# Shaping a nanobody against a Brochothrix lipocalin-like protein

The target is a lipocalin-like domain-containing protein from Brochothrix, possibly represented here by a single domain.

Target sequence: MDDTLKRIEGTWEIVATNFPMWTSGKNHNPQISYSKVSEDSSYLTDTVQFEKNDKIRKIIGTDLYQGGKFIWRGKGILKLLKSEWSVIYLSDDVLMIEFEKSMVTPSGIDVLVRKNSKIDSRQEVSDILLKTNKVEKSTLDELLWLN

Starting nanobody: QVQLVESGGGLVQPGGSLRLSCAASGFSGFPLSRIIMGWFRQAPGQGLEAVAAILAGSGTTYYADSVKGRFTISRDNSKNTLYLQMNSLRAEDTAVYYCAAAVLREPGSPDPDEYWGQGTLVTVSS

In silico complex, binder last:
């Protein structure tokens, strides 16, 4: 039973990534929040929030769940942008997602932990992901772990 | 200041064609790799729909499924002009068409400054 939309809802902190926008050191404390548009919708509202130059910035869009993948479209002008992503792993507290290359961003991976989760170490996150046999250790070793 | 001015809208019969133009100015301070240009449309009582986009640097394009194979976006770098060639027009293509530009604040980051034209009306009617 695919309950992904319900399970992914809420706020997640990015704890490991290979995206240059996070690894550059310019953009801090990235979070992604997902909200269902309605109980029967295949759409999520998607808000990426981060700090740059001591100011909060947001990237807002929607995710359509279709065929086991998510199709992201930005809001407003960002509707010119499209990304496709999928869930590699999802539990109550750990989320790992993979993005296909888009028009303006490379392919990449984010590892996220639910905000206010009791999980507080990278070793615990890594152990959870490696037990799944869906995630190679070499893949995790290539990510930058964010503070 | 960045400015975008559309032209080429009008009344056309179903099956007909129109070419929209968007004259762009004020981009000289931005590298082309940070500039995304595109067309949006809004039919009466509908939300804003992204129609087509082009990266000014690479020329990579994107089209909405509803217009794929019928519309072509292009850009003339020497004249800073964006075009939308609309062929095989249908009644449902009736809308105000807006030229838009997203200027990324840094490469590879979908966090842009945005610029919009005034819109040009396209009516497809027998």
């Amino acid at each position: 039973m695919d309950d992904t939309l319900k399970r992914i809802e809420g706020t997640w902190e990015i704890v490991a990534t290979n995206f240059p926008m996070w690894t550059s050191g310019k953009n801090h404390n990235p979070q992604i929040s997902y909200s269902k548009v309605s109980e029967d919708s295949s759409y999520l509202t998607d808000t990426v929030q981060f700090e740059k130059n001591d100011k909060i910035r947001k990237i807002i869009g929607t995710d359509l769940y279709q065929g086991g993948k998510f199709i992201w479209r930005g809001k407003g002008i960002l509707k010119l942008l499209k990304s496709e992503w999928s869930v590699i792993y999802l539990s109550d507290d750990v989320l790992m997602i993979e993005f296909e290359k888009s028009m303006v961003t490379p392919s990449g991976i984010d590892v996220l932990v639910r905000k206010n989760s009791k999980i507080d170490s990278r070793q615990e996150v890594s152990d959870i992901l490696l037990k799944t046999n869906k995630v190679e250790k070499s893949t995790l070793d290539e990510l930058l772990w964010l503070n | 200041q960045v400015q975008l001015v559309e032209s080429g809208g009008g009344l056309v019969q179903p099956g007909g064609s129109l070419r929209l133009s968007c004259a762009a100015s004020g981009f000289s301070g931005f590298p082309l790799s940070r500039i995304i240009m595109g067309w949006f449309r809004q039919a009466p009582g509908q939300g804003l729909e992204a129609v087509a986009a082009i990266l000014a640097g690479s020329g990579t394009t994107y089209y909405a499924d509803s217009v794929k194979g019928r519309f072509t976006i292009s850009r003339d770098n020497s004249k800073n002009t964006l075009y939308l060639q609309m062929n095989s027009l249908r009644a449902e293509d009736t809308a105000v068409y807006y030229c838009a530009a997203a200027v990324l604040r840094e490469p590879g980051s979908p966090d842009p400054d945005e610029y919009w034209g005034q819109g040009t009306l396209v009516t497809v009617s027998s």

The target site combines hydrophobic loop residues (Ile77, Leu78, Leu80, Met103, Val104) with Met21, Ile59 and two positive charges, Lys52 and Arg57. The binder meets it with its CDR loops and part of its framework. Numbering runs sequentially along each chain, without an antibody scheme.

All structures and outcomes here are computed, not measured in a laboratory. Each variant is built from and compared with the incumbent, the best design so far.

## Variant 1

Would leucine 55 to isoleucine, threonine 60 to isoleucine, glycine 108 to arginine and glutamate 114 to methionine change how the binder holds the target?

Prediction: Yes, it binds far more weakly, and the incumbent stays.

In the incumbent, Leu55 rests against target Met103 and Glu114 against Ile77, while binder Thr60 and Gly108 only graze the surface. The variant has no reliable placement, so contacts cannot identify the harmful replacement.

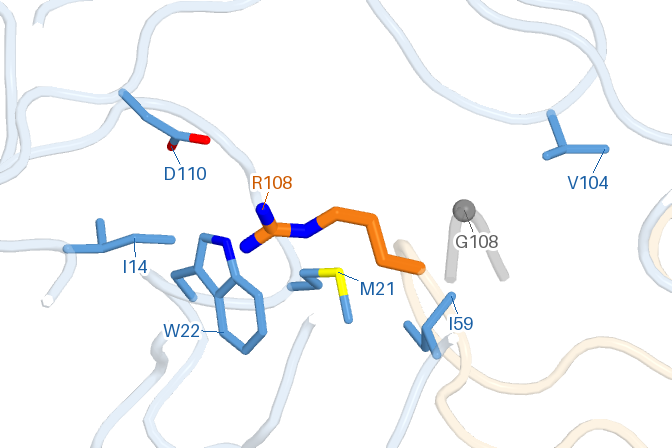
Glycine 108 to arginine, overlaid on the earlier pose near target Met21, Trp22 and Val104, with the old residue gray, the new orange and the target blue. Here and below, any dashes link polar atoms that lie close in one sampled model; the description keeps to bonds found in a majority of the models.

## Variant 2

Would dropping serine 109 to threonine with proline 110 to glutamine from the panel mean missing a better binder?

Prediction: No, drop the pair; binding declines.

Binder Thr109 keeps serine's contact with target Met21. Binder position 110 leaves target Ile59 for Trp72 and Leu81 and hydrogen-bonds to Ser83. A polar amide may suit these largely hydrophobic surroundings poorly, though the threonine could also contribute.

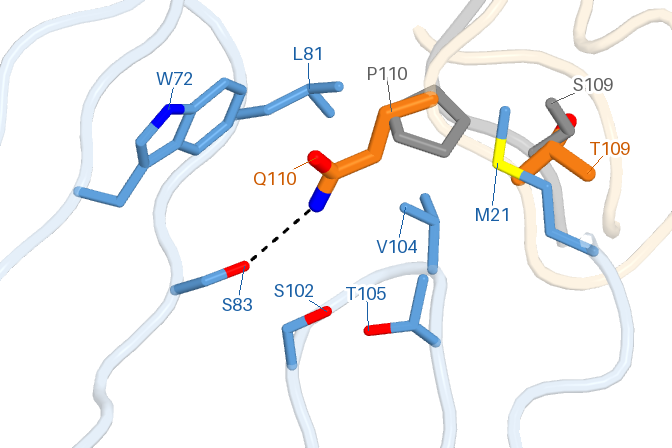
Proline 110 to glutamine and serine 109 to threonine, with target Met21, Trp72, Leu81 and Ser83.

## Variant 3

Would ordering leucine 55 to aspartate, alanine 100 to tyrosine and arginine 105 to threonine give me a better binder?

Prediction: No, a worse one, so the incumbent remains.

Binder Thr105 removes a positive charge near target Arg57 and hydrogen-bonds to Lys52. However, binder Asp55 puts a charge against target Met103, and Tyr100 brings a large ring against Ile77. The pose shifts, and these possible costs may outweigh the relieved repulsion.

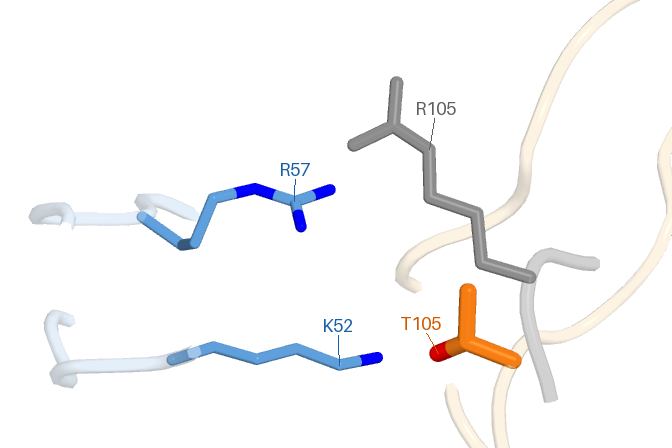
Arginine 105 to threonine, with target Lys52 and Arg57.

## Variant 4

Do threonine 60 to serine and serine 109 to glycine improve complementarity with the target?

Prediction: No, binding worsens, and neither is kept.

Binder position 60 still only brushes target Met103. Where Ser109 sits against target Met21, glycine hardly reaches it. Lost packing or a floppier CDR3 could explain the decline.

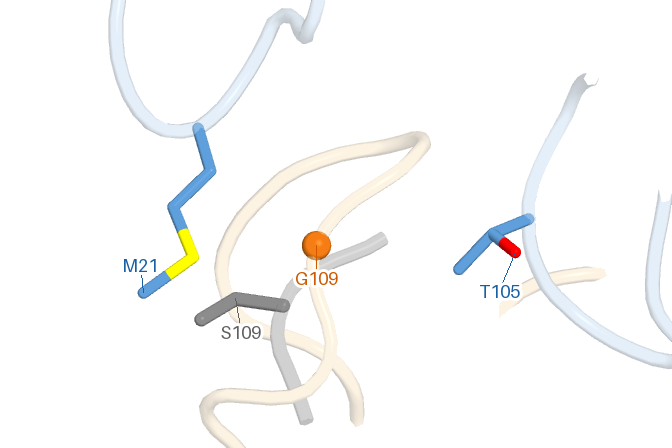
Serine 109 to glycine, with target Met21 and Thr105.

## Variant 5

Would alanine 53 to leucine, glutamate 106 to tyrosine and glutamate 114 to leucine make the nanobody bind any differently?

Prediction: Yes, far more weakly, and the incumbent stays.

The incumbent's Ala53 and Glu114 touch target Leu80 and Ile77, and its Glu106 forms a salt bridge with Lys52. Tyrosine cannot supply that charge, but without a dependable pose the cause remains uncertain.

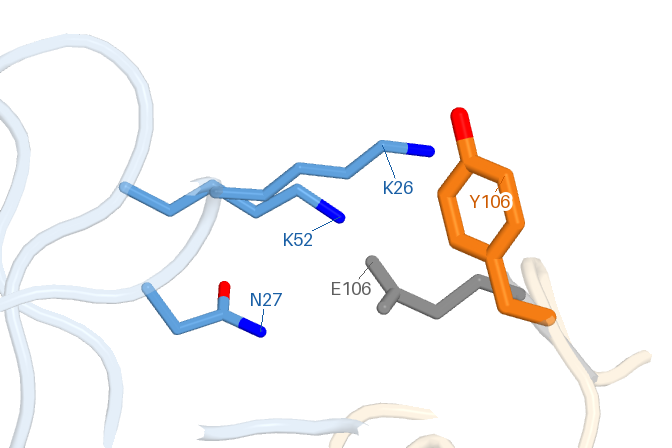
Glutamate 106 to tyrosine, overlaid on the earlier pose, with target Lys26, Asn27 and Lys52.

## Variant 6

Would skipping alanine 100 to leucine, arginine 105 to leucine and proline 112 to isoleucine mean missing a better binder?

Prediction: Yes, keep them; this variant binds better and becomes the incumbent.

Binder Leu100 settles against target Ile77, which alanine scarcely reaches. Binder Leu105 removes the like charge beside target Arg57. Binder Ile112 retains the contact with target Leu78 and adds a backbone hydrogen bond to Arg57. Elsewhere, binder Ile36 and Ala53 also meet Ile77, while Phe40 loses target Lys79 and Leu80. Fuller packing around Ile77 and less repulsion plausibly help, but no replacement is isolated.

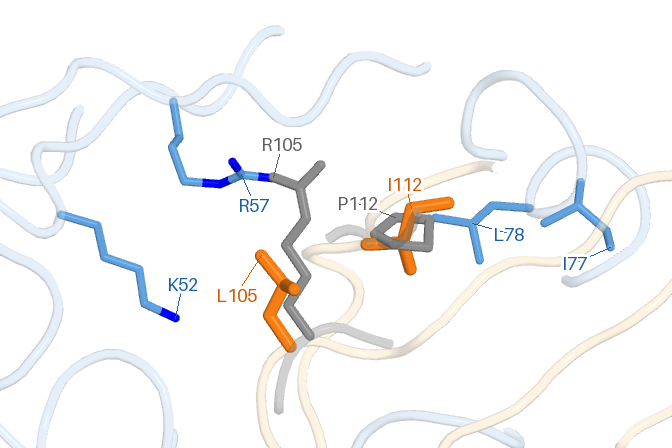
Proline 112 to isoleucine and arginine 105 to leucine, with target Lys52, Arg57, Ile77 and Leu78.

## Variant 7

Would ordering methionine 37 to alanine, leucine 100 to tryptophan, glycine 108 to histidine and aspartate 113 to glutamine give me a better binder?

Prediction: No, a much worse one, and none is kept.

Binder Trp100 still meets target Ile77, Ala37 loses a faint contact there, and His108 reaches target Pro106. Target Arg57, however, loses its salt bridge to Asp113, its hydrogen bond to Ile112 and its packing with Asp111. Dismantling that network probably hurts.

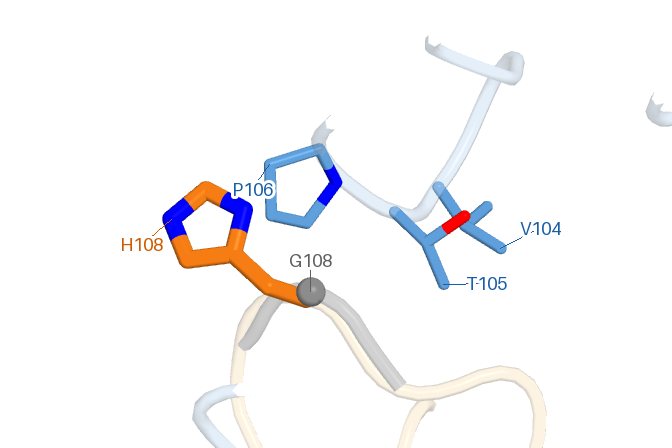
Glycine 108 to histidine, with target Val104, Thr105 and Pro106.

## Variant 8

Do serine 109 to glycine and glutamate 114 to tyrosine improve the fit at the interface?

Prediction: No, binding worsens sharply, and the incumbent remains.

The incumbent's Ser109 touches target Met21, and its Glu114 now hydrogen-bonds to the backbone of Ile77. Both interactions may matter, but the variant yields no trustworthy pose to inspect.

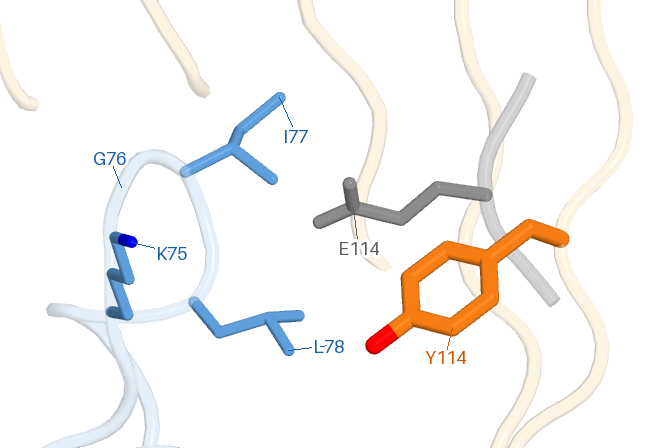
Glutamate 114 to tyrosine, with target Lys75, Gly76, Ile77 and Leu78.

## Variant 9

Would leucine 104 to serine, leucine 105 to isoleucine and proline 110 to arginine alter binding?

Prediction: Yes, it weakens, so the incumbent stays.

Binder Ser104 loses leucine's contact with target Val104, while binder position 105 remains peripheral. Binder Arg110 keeps target Ile59 and Thr105 and trades Met21 for Trp72. The Ile112 hydrogen bond to target Arg57 also disappears. Polar side chains at binder positions 104 and 110 seem poorly matched to their hydrophobic neighbours.

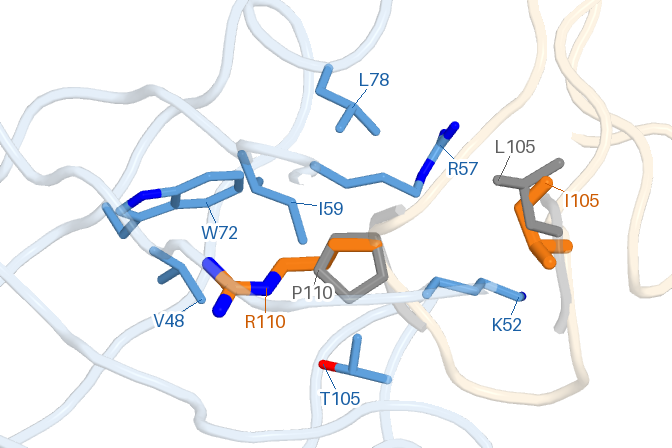
Proline 110 to arginine and leucine 105 to isoleucine, with target Lys52, Arg57, Ile59 and Trp72.

## Variant 10

Would leaving out tyrosine 62 to leucine with aspartate 111 to asparagine mean missing a better binder?

Prediction: No, it binds about the same, and the incumbent stays.

Binder Leu62 covers target Leu80, Leu81 and Met103, as tyrosine does. Binder Asn111 keeps target Phe50, loses Ile59, and exchanges the Arg57 salt bridge for a hydrogen bond, which may be an adequate substitute.

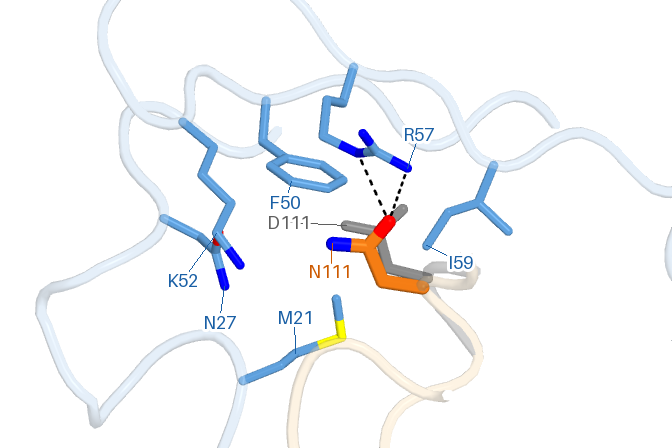
Aspartate 111 to asparagine, with target Phe50, Lys52, Arg57 and Ile59.

## Variant 11

Would ordering alanine 56 to valine and isoleucine 112 to tyrosine give me a better binder?

Prediction: No, an equivalent one, which is not carried forward.

Binder position 56 makes no lasting contact either way. Binder Tyr112 stays on target Leu78 and hydrogen-bonds to the Lys75 backbone, perhaps offsetting the lost hydrogen bonds to target Arg57 and Ile77.

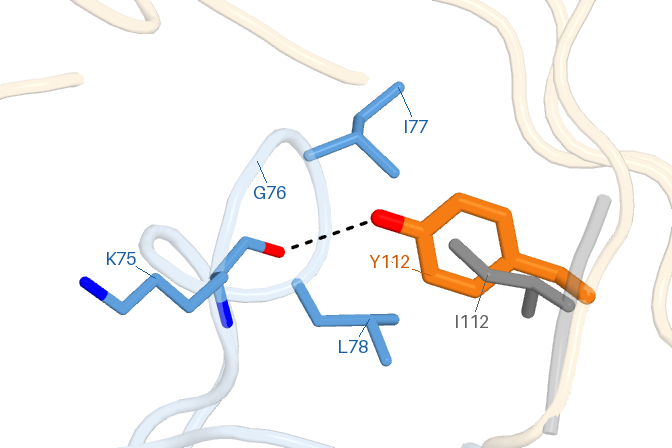
Isoleucine 112 to tyrosine, with target Lys75, Gly76, Ile77 and Leu78.

## Variant 12

Do glutamate 106 to glutamine, glycine 108 to methionine, aspartate 111 to isoleucine and glutamate 114 to serine improve complementarity?

Prediction: No, binding worsens greatly, and none is kept.

The incumbent's Glu106 engages target Asn27 and Lys52, Asp111 pairs with Arg57, and Glu114 bonds to the Ile77 backbone. Stripping these acids from CDR3 likely suits the basic site poorly, although no credible pose is available to confirm it.

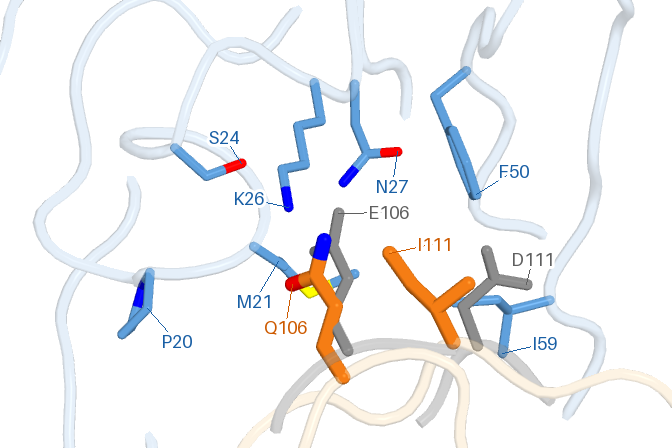
Glutamate 106 to glutamine and aspartate 111 to isoleucine, with target Met21, Asn27, Phe50 and Ile59.

## Variant 13

Would threonine 60 to leucine and glutamate 106 to isoleucine make the nanobody bind any differently?

Prediction: Yes, more weakly, and the incumbent remains.

Binder Leu60 loses threonine's contact with target Met103. Binder Ile106 touches target Met21 but gives up the Asn27 hydrogen bond and Lys52 salt bridge. A new backbone hydrogen bond between binder Ser109 and target Val104 apparently fails to compensate.

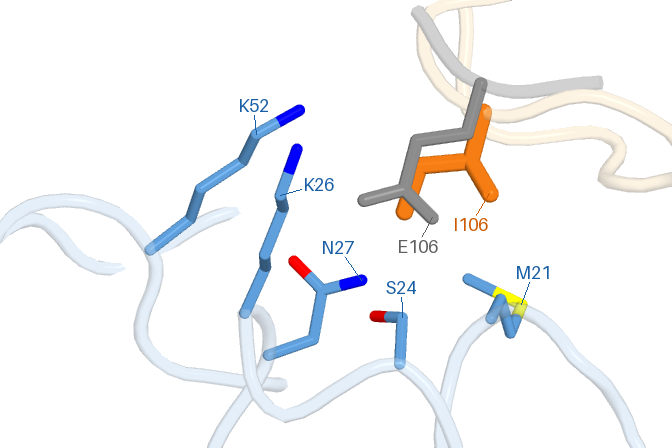
Glutamate 106 to isoleucine, with target Met21, Asn27 and Lys52.

## Variant 14

Would dropping isoleucine 54 to phenylalanine, leucine 100 to methionine, alanine 101 to phenylalanine and leucine 104 to phenylalanine mean missing a better binder?

Prediction: Yes, keep them; binding improves, making this the incumbent.

Binder Phe104 keeps target Val104 and extends to Leu81, while Met100 stays on target Ile77. Binder Phe54 only skims target Leu80, and Phe101 finds no consistent partner. Broader hydrophobic coverage by Phe104 is a plausible explanation, but the gain belongs to the whole set.

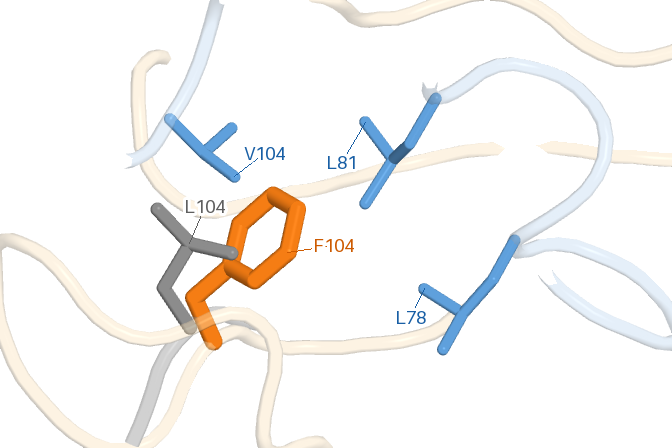
Leucine 104 to phenylalanine, with target Leu78, Leu81 and Val104.

## Variant 15

Would ordering glycine 57 to serine and proline 110 to leucine give me a better binder?

Prediction: Yes, a better one, and both are carried forward.

Binder Ser57, like glycine, makes no stable contact. Binder Leu110 keeps target Ile59 and exchanges Met21 for Trp72, Val104 and Thr105, while Phe104 gains target Leu78. Leucine may fill this patch without the polarity of glutamine or arginine, though its effect is not separated from serine's.

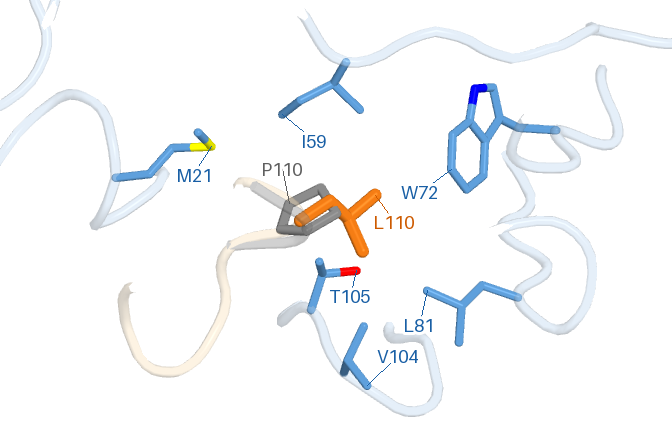
Proline 110 to leucine, with target Met21, Ile59, Trp72, Val104 and Thr105.

## The resulting design

Variant 15 is the overall best, with a confidently modelled interface and far better predicted binding than the start. It carries Phe54, Ser57, Met100, Phe101, Phe104, Leu105, Leu110 and Ile112.

Final sequence: QVQLVESGGGLVQPGGSLRLSCAASGFSGFPLSRIIMGWFRQAPGQGLEAVAAFLASSGTTYYADSVKGRFTISRDNSKNTLYLQMNSLRAEDTAVYYCMFAVFLEPGSLDIDEYWGQGTLVTVSS

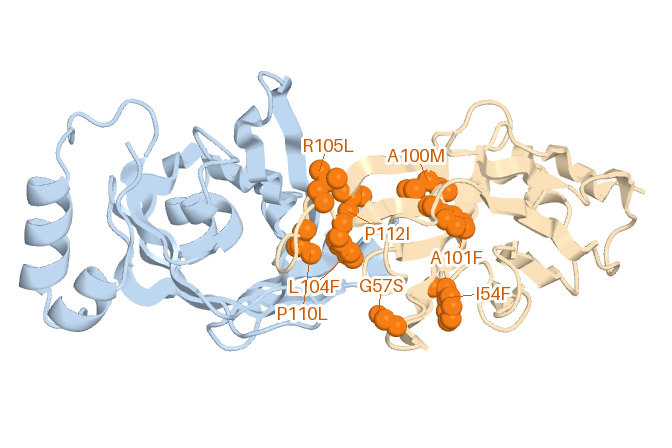
The final complex, with the target pale blue, the binder pale orange and side chains that differ from the start as orange spheres.

## What this target wants

The predictions favor a CDR3 that combines hydrophobic packing with acidic side chains, though grouped replacements make each positional preference an inference. For packing, they favor leucine or methionine at binder position 100 against target Ile77, phenylalanine at 104 against Leu78, Leu81 and Val104, and leucine at 110 against Ile59 and Trp72. Isoleucine or tyrosine at 112 covers target Leu78. Binder Ile36 and Phe40 add contact with Ile77, while Leu55, Thr60 and Tyr62 cover target Leu80.

On the polar side, they favor binder Glu106 facing target Lys52, and Asp113 plus aspartate or asparagine at 111 facing Arg57. Binder Glu114 looks worth keeping: every variant replacing it loses a reliable pose, although the final contacts do not explain why.

The choices to avoid, by these predictions, are stripping the binder's CDR3 acids, placing a positive charge beside target Arg57, and making binder positions 104 or 110 polar. Large aromatics at 100 and replacements of binder Gly108 or Ser109 also appear only in variants predicted to bind more weakly.